Side-chain changes in a minibinder against a streptococcal immunity protein

The target was an immunity protein 40 domain-containing protein from Streptococcus, possibly a single domain of it: MELGKFNFENRGQSLAELGVASYAYTYQDMLAYIDWIELKKFMILGGDVYVERDGGLELTYDSWYYSPKNNDSDLLQSISVAKDYINQYVDSNGKHFYFTVVTSE

The starting binder was a helical miniprotein of 94 residues: PSLKESIVKFGEAYKKVVEEDIKDPEIKKRHKRQAMRLISVAKYSNDEAVILKQLVLAKLLLKSQNFEELLKKIGEKMKDNPEAFKEIEKILRQ

A model of the two together, with the target as the first chain:
């Protein structure tokens, strides 16, 4: 299987109206995207939560970050932190939110 | 100074302003997380477009509060790095 450029544009909702050149994803799509990021061996440095209002996305200001410890466990810890945050968020608030992540590469 | 260096200095100043001037604990947590993320992304990302997106998010968060007052206080914390502050301020005001 080719592991080239992975394009989630058809699965994500654009944040361009907020001035952010990125896409936000539903819970299931974000979990799939995080698996792709882990395969690429990138760290997740943090992410943001959005809610849909009146046909567009609004920033909830709910977010997380990961501070690298500069050791071999940073990759997997950053992935675990991201998945834990998203899972806990959905468990508390429901699945009707959108997520972004920020990667090291 | 490089853009990465300017953003790290800005993030550190922002974190100090958050600790000193934001009283509401939930609002304080939001701003602190964004300041820490600016620092982390500037240090560990190789993509300036990704780094600049974090400044857009910081702008949105600052505008949800008293943008001008907070930005002024961040500039005061950066008085030893005025060119770095001016660079970031210009981007935030775009």
């Amino acid at each position: 299987m080719e592991l080239g450029k992975f394009n989630f544009e058809n699965r994500g909702q654009s944040l361009a109206e907020l001035g952010v050149a990125s896409y936000a994803y539903t819970y299931q799509d974000m979990l799939a995207y995080i698996d792709w990021i882990e395969l690429k061996k990138f760290m997740i440095l943090g992410g943001d939560v959005y809610v849909e209002r009146d046909g567009g996305l609004e920033l909830t200001y709910d977010s997380w970050y990961y501070s690298p410890k500069n050791n071999d466990s940073d990759l997997l810890q950053s992935i675990s932190v991201a998945k834990d945050y998203i899972n806990q968020y959905v468990d508390s608030n429901g699945k009707h939110f959108y997520f972004t992540v920020v990667t090291s590469e | 100074p490089s853009l990465k260096e300017s953003i790290v200095k800005f993030g550190e100043a922002y974190k100090k302003v958050v600790e000193e001037d934001i009283k509401d604990p939930e609002i304080k947590k939001r701003h602190k997380r964004q300041a820490m993320r600016l620092i982390s992304v500037a240090k560990y990302s190789n993509d300036e477009a990704v780094i600049l997106k974090q400044l857009v998010l910081a702008k949105l968060l600052l505008k949800s509060q008293n943008f001008e007052e907070l930005l002024k206080k961040i500039g005061e914390k950066m008085k030893d790095n005025p060119e770095a502050f001016k660079e970031i301020e210009k981007i935030l005001r775009q």

The site on the target was built from strands and their neighboring loops. The binder's second helix lay against target Leu45 to Asp48, Val102 and the stretch from Tyr61 to Asn70, while its third helix reached Val20, Ala21, Leu59, Tyr61 and Val102. All structures and outcomes here are computed predictions, untested by experiment. Each mutant was made from the running best and compared with it.

1. With tyrosine in place of Lys32, the binder ended up with far better predicted binding. The lysine, on the second helix, had no steady contact with the target. The tyrosine grazed target Tyr65, and binder Arg37 gained a contact with target Gly47. An aromatic ring may have helped cover Tyr65, but such modest contacts did not explain so large a gain. This mutant became the running best.

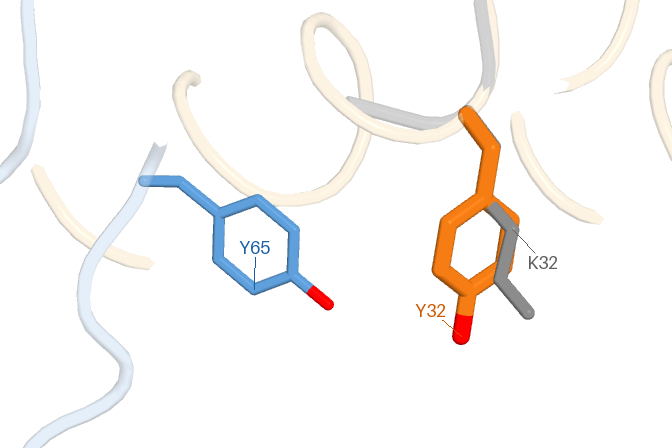
Tyrosine in place of binder Lys32 beside target Tyr65, with the old side chain gray, the new one orange and the target residue blue. Dashes in these pictures mark polar contacts in a single prediction; the text goes by what most predictions agree on, which may be fewer bonds.

2. Substituting leucine in place of Val50 reduced predicted affinity for the target. The valine, on the third helix, had brushed target Val102 and Thr103; leucine kept only the light contact with Thr103, and binder Asn46 lost its hydrogen bond to target Glu105. The longer side chain perhaps fitted this edge less well. Valine stayed.

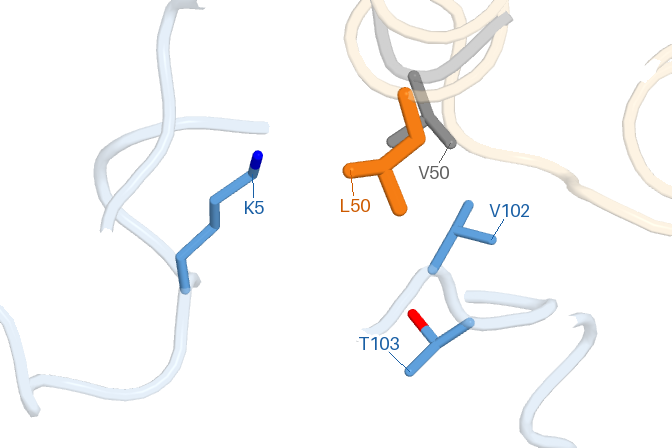
Leucine in place of binder Val50, with target Lys5, Val102 and Thr103.

3. Checked in silico, serine in place of Tyr44 looked like a large downgrade. From the second helix, the tyrosine had rested against target Met43, Leu45, Pro68 and Asn70 and hydrogen-bonded to Asn70. Serine reached only Leu45. Hydrogen bonds from binder Arg33 to the target Tyr61 backbone and from binder Asn46 to target Ser104 and Glu105 also disappeared. A small polar group presumably could not cover this broad, mostly nonpolar patch, and the change was dropped.

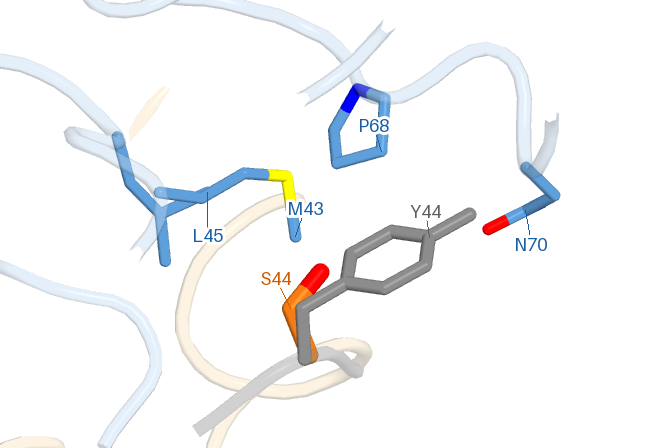
Serine in place of binder Tyr44, with target Met43, Leu45, Pro68 and Asn70.

4. The modelled effect of arginine in place of Lys53, together with alanine in place of Leu57, was strongly detrimental. Both positions lay on the third helix. Arginine kept the lysine's hydrogen bond to the target Ala21 backbone and added contact with Ser22. The leucine had lightly touched target Val20, Asp48 and Tyr50, whereas alanine grazed only Asp48. Alanine may have left a hollow, or arginine may have been awkward to accommodate, but the effects could not be separated. Neither change was kept.

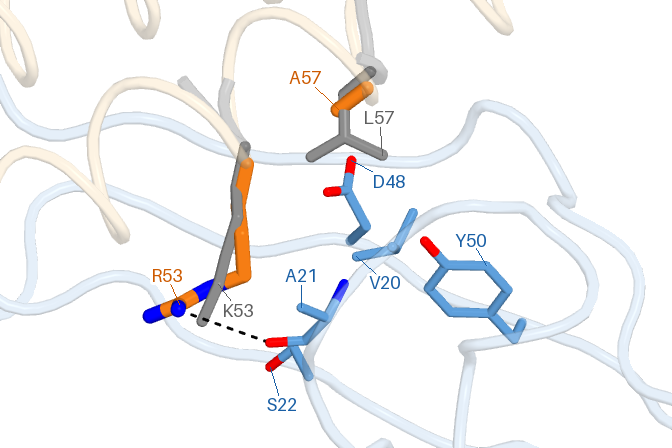
Arginine in place of binder Lys53 and alanine in place of Leu57, with target Val20, Ala21, Ser22, Asp48 and Tyr50.

5. Predicted affinity with lysine in place of Arg33 was essentially unchanged. This second-helix arginine had hydrogen-bonded to the backbone of target Tyr61 and Ser63 and to the Ser63 side chain, while lying against Tyr65. Lysine retained the Ser63 backbone bond and the Tyr65 contact, and binder Asn46 lost its bonds to target Ser104 and Glu105. The missing bonds apparently contributed little overall. The running best kept arginine.

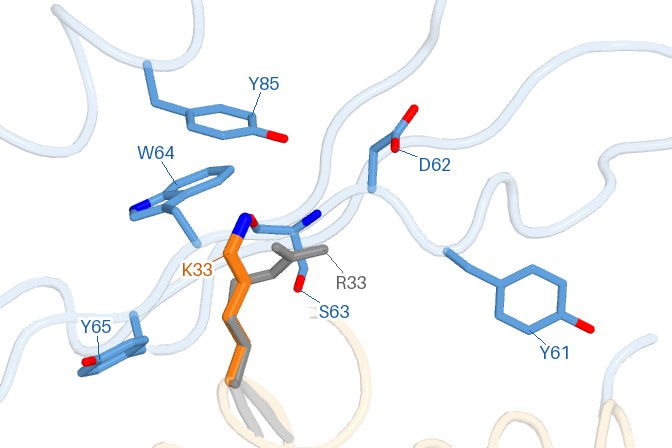
Lysine in place of binder Arg33, with target Tyr61 through Tyr65 and Tyr85.

6. For glutamate in place of Lys53, the computed verdict was a gain. Where lysine had touched target Ala21 and bonded to its backbone, glutamate lay against Val20 and Ser22 and hydrogen-bonded to both the backbone and the side chain of Ser22. Lysine's amino group donates hydrogen bonds, whereas a carboxylate accepts them, which may have suited the amide and hydroxyl groups of this target loop. Glu53 joined Tyr32 in the running best.

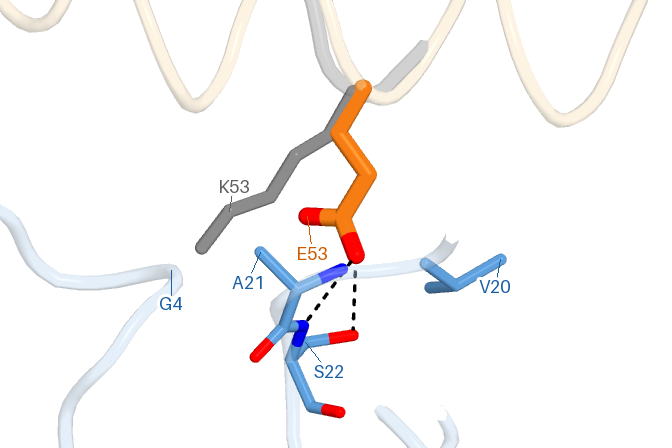
Glutamate in place of binder Lys53, with target Gly4, Val20, Ala21 and Ser22.

7. As for asparagine in place of Asp47, the binder was predicted to bind about as well as before. The aspartate, in a binder loop, had no lasting target contact. Asparagine hydrogen-bonded to the backbone of target Glu105, and binder Ser45 met target Ser104. A peripheral hydrogen bond often just replaces one to water, which could explain the lack of benefit. The change was not carried forward.

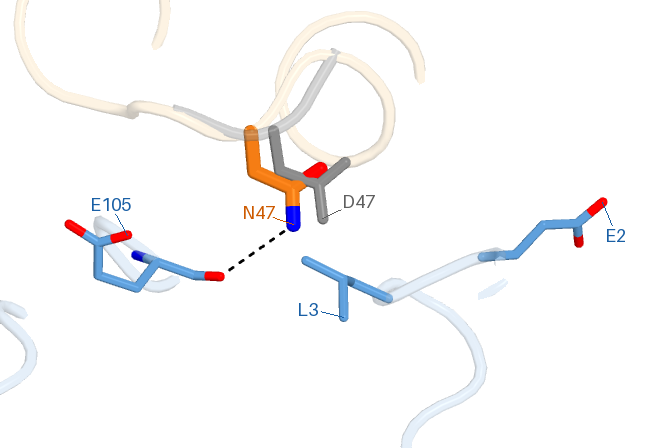
Asparagine in place of binder Asp47, with target Glu2, Leu3 and Glu105.

8. The double substitution of glycine in place of Asn46 and arginine in place of Leu60 lowered predicted affinity. In the binder loop, glycine preserved the backbone-to-backbone hydrogen bond with target Ser104 but lost the asparagine's bond to Glu105. On the third helix, arginine kept the leucine's contact with target Leu59 and also reached Leu18, bonding to its backbone. Binder Tyr32 settled against target Tyr65, while binder Arg33 lost bonds to the target's Tyr61 backbone and Ser63 side chain. A looser loop or a charge among leucines could have been responsible, and both changes were dropped.

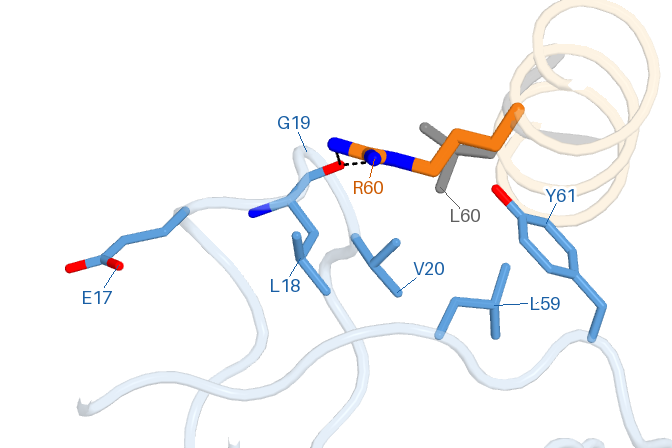
Arginine in place of binder Leu60, with target Glu17 through Val20, Leu59 and Tyr61.

9. In silico, glutamate in place of Arg30 plus histidine in place of Asp47 looked like a downgrade. Arg30, on the second helix, had leaned on target Tyr61, which glutamate scarcely reached. Histidine gave position 47 a contact with target Glu105 and a hydrogen bond to its backbone. Weaker ring contact and a negative charge near target Asp62 were plausible costs, although neither change was tested alone. The running best stood.

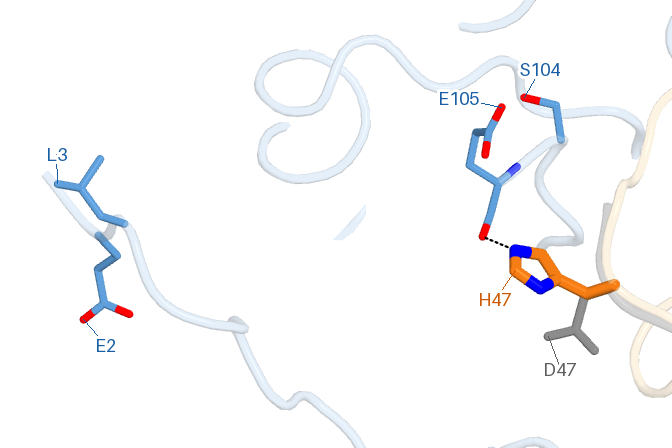
Histidine in place of binder Asp47, with target Glu2, Leu3, Ser104 and Glu105.

10. The effect of glutamine in place of Arg33 on modelled binding was neutral. Glutamine gave up the arginine's hydrogen bonds to target Tyr61 and Ser63 but stayed against Tyr65, which binder Tyr32 now met more firmly. As with lysine, the result suggested that those bonds were dispensable. The change was not kept.

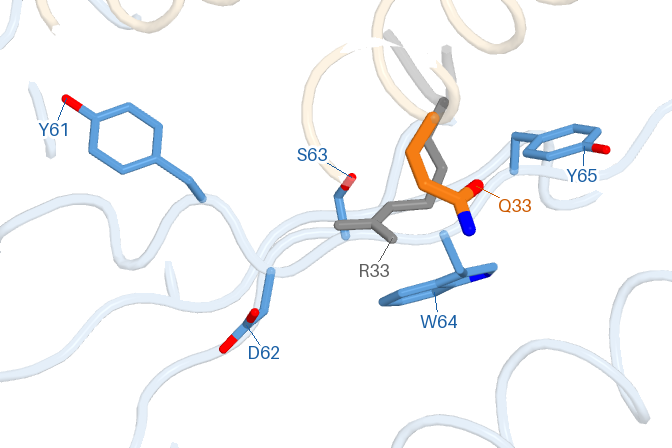
Glutamine in place of binder Arg33, with target Tyr61 through Tyr65.

11. Expected affinity with methionine in place of Ser40 and tyrosine in place of Glu53 was reduced. On the second helix, methionine traded the serine's hydrogen bond to the target Tyr66 backbone for contacts with Ser67 and Pro68. Tyrosine still touched target Val20 and Ser22 and reached Val102, but bonded to Asp48 and Thr100 instead of Ser22. Binder Val50 and Val56 gained contacts with target Val102 and Val20, respectively, while binder Val41 and Leu60 lost theirs with target Val102 and Leu59. The added bulk may have shifted how the helices sat, with neither change separately to blame. Both were discarded.

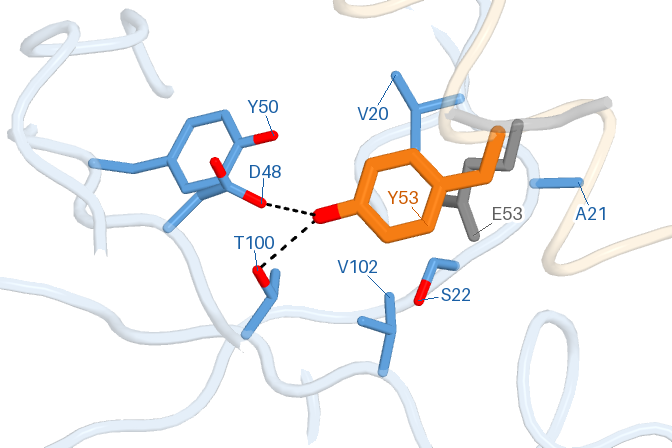
Tyrosine in place of binder Glu53, with target Val20, Ser22, Asp48, Thr100 and Val102.

12. For asparagine in place of Arg33 with lysine in place of Arg37, the predicted verdict was a gain. Of Arg33's contacts, asparagine retained the bond to the target Ser63 backbone and the contact with Tyr65. One helical turn along, lysine kept Arg37's salt bridge to target Asp48 and its position over Gly46 and Gly47, but not its bond to the Gly47 backbone. Binder Arg30 gained a salt bridge to target Asp62, binder Tyr32 and Leu57 settled against target Tyr65 and Leu59, respectively, and binder Tyr44 lost touch with target Met43. Smaller side chains may have let the helix seat more closely, though the credit belonged to the pair. Both changes entered the running best.

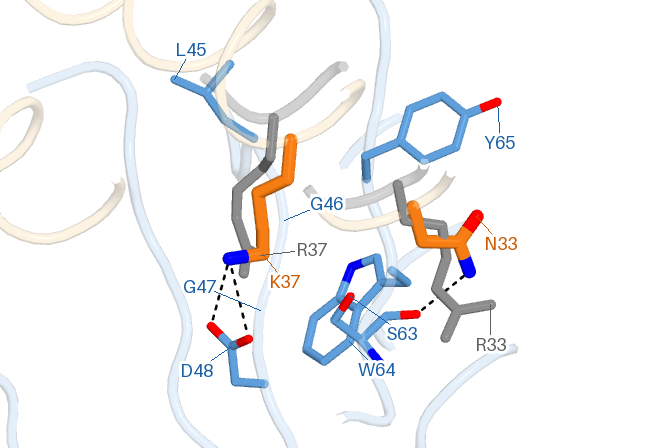
Asparagine in place of binder Arg33 and lysine in place of Arg37, with target Leu45 through Asp48 and Ser63 through Tyr65.

13. With phenylalanine in place of Tyr44, the binder ended up with much the same predicted binding. The ring still covered target Leu45 and Pro68, but the contact and hydrogen bond with Asn70 were gone. Set beside the serine mutant, this suggested that the ring mattered much more than the hydroxyl. Tyrosine was retained.

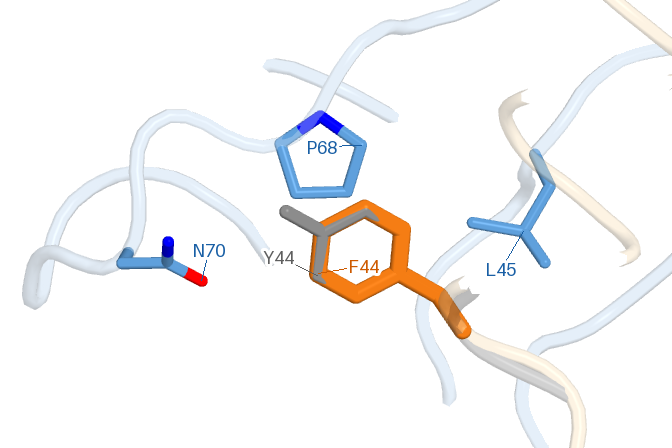
Phenylalanine in place of binder Tyr44, with target Leu45, Pro68 and Asn70.

14. Substituting valine in place of Leu60 was neutral with respect to computed affinity. Leucine had sat against target Leu59, while the shorter valine only skimmed Leu59 and Tyr61. A snug fit here seemed unnecessary, at least with a nonpolar replacement. Leucine remained.

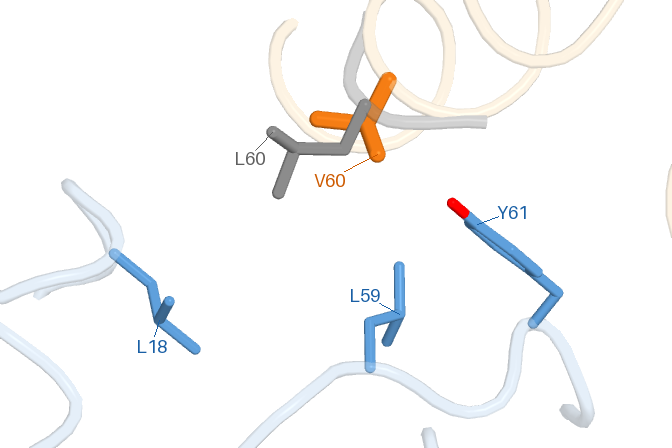
Valine in place of binder Leu60, with target Leu18, Leu59 and Tyr61.

15. Checked in silico, phenylalanine in place of Lys37 looked like a wash. The salt bridge to target Asp48 vanished, but the ring stayed over Gly46 and Gly47 and extended to Leu45, Tyr65 and Val102. Binder Gln34 now hydrogen-bonded to target Asp48 and binder Leu57 met target Val20, while binder Glu53 lost its bonds to target Ser22. Broader nonpolar contact may have offset the polar losses. The running best kept lysine.

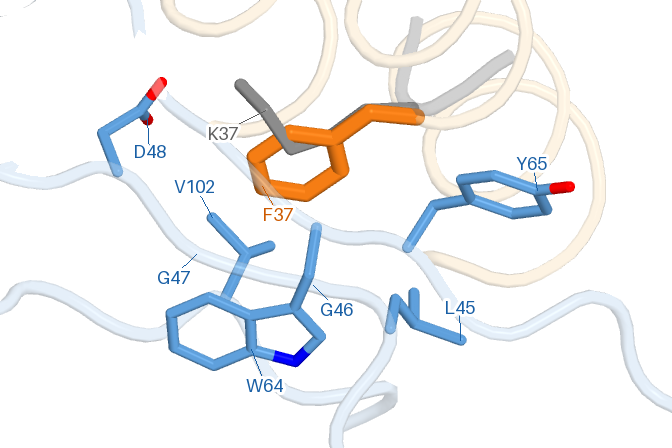
Phenylalanine in place of binder Lys37, with target Leu45 through Asp48, Tyr65 and Val102.

16. The predicted effect of tyrosine in place of Val56 was neutral. This third-helix valine had made only glancing contact with target Leu18, Gly19 and Val20. Tyrosine lay against Gly19 and Val20 and hydrogen-bonded to the Leu18 backbone, but binder Glu53 lost its bond to the target Ser22 backbone. Gains and losses along this loop perhaps cancelled, and valine stayed.

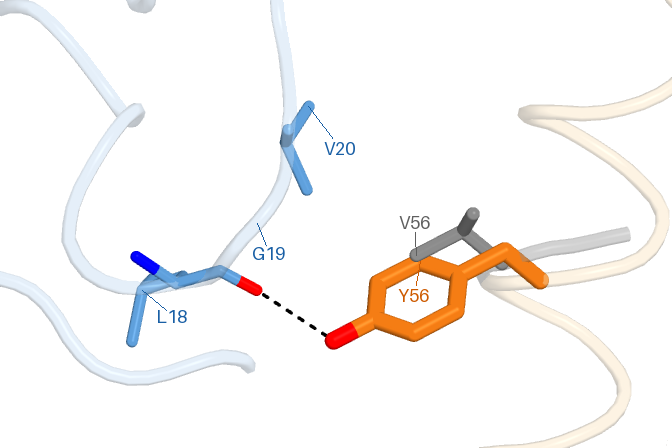
Tyrosine in place of binder Val56, with target Leu18, Gly19 and Val20.

17. Modelled affinity with lysine in place of Arg30 was about the same. Lysine preserved both the contact with target Tyr61 and the salt bridge to Asp62, and added a hydrogen bond to the Thr60 backbone. Either long, positive side chain appeared to serve. The change was not adopted.

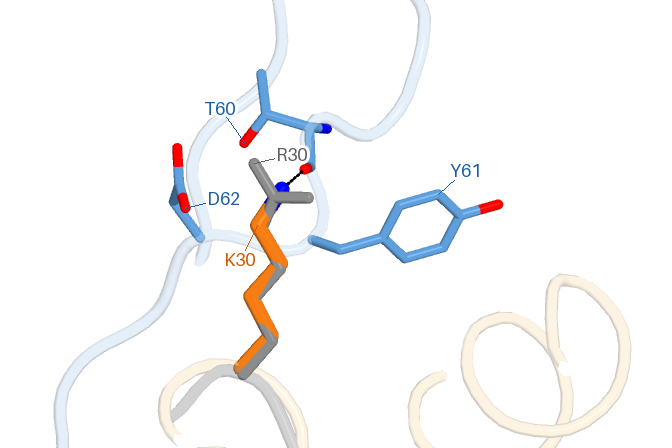
Lysine in place of binder Arg30, with target Thr60, Tyr61 and Asp62.

The overall best was mutant 12, which carried tyrosine in place of Lys32, asparagine in place of Arg33, lysine in place of Arg37 and glutamate in place of Lys53. It was predicted to bind far better than the starting binder, and its interface was modelled with confidence.

Its sequence was: PSLKESIVKFGEAYKKVVEEDIKDPEIKKRHYNQAMKLISVAKYSNDEAVILEQLVLAKLLLKSQNFEELLKKIGEKMKDNPEAFKEIEKILRQ

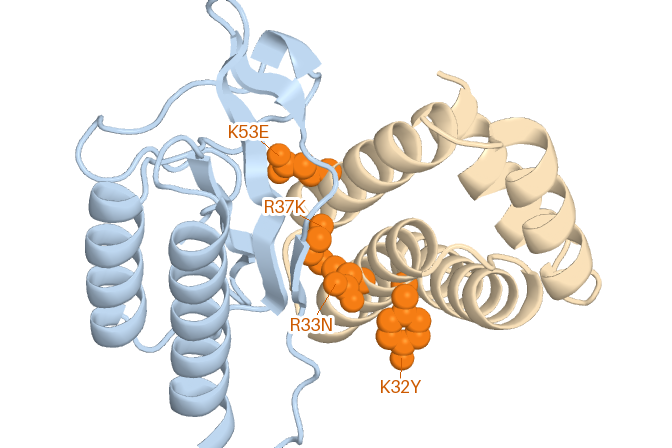
The whole final complex, with the target pale blue, the binder pale orange and the side chains that differ from the start as orange spheres.

On the binder's second helix, the predictions favored an aromatic ring at position 44 over target Leu45 and Pro68, and tyrosine at 32 beside target Tyr65. Position 30 suited a long, positive side chain near target Tyr61 and Asp62. Asparagine at 33 and lysine at 37 were favored together, although 33 accepted several polar residues that touched target Tyr65, and 37 could exchange its salt bridge to target Asp48 for broad aromatic contact. On the third helix, the predictions preferred glutamate to lysine at 53, facing target Ser22, with nonpolar residues retained at 57 and 60 beside target Leu59.

The clearest things to avoid in the binder were serine at 44 and leucine at 50. Arg53 with Ala57, Gly46 with Arg60, Glu30 with His47, and Met40 with Tyr53 were also disfavored, but were judged only as pairs. Extra hydrogen bonds from binder positions 30, 47 or 56 brought no predicted advantage by themselves.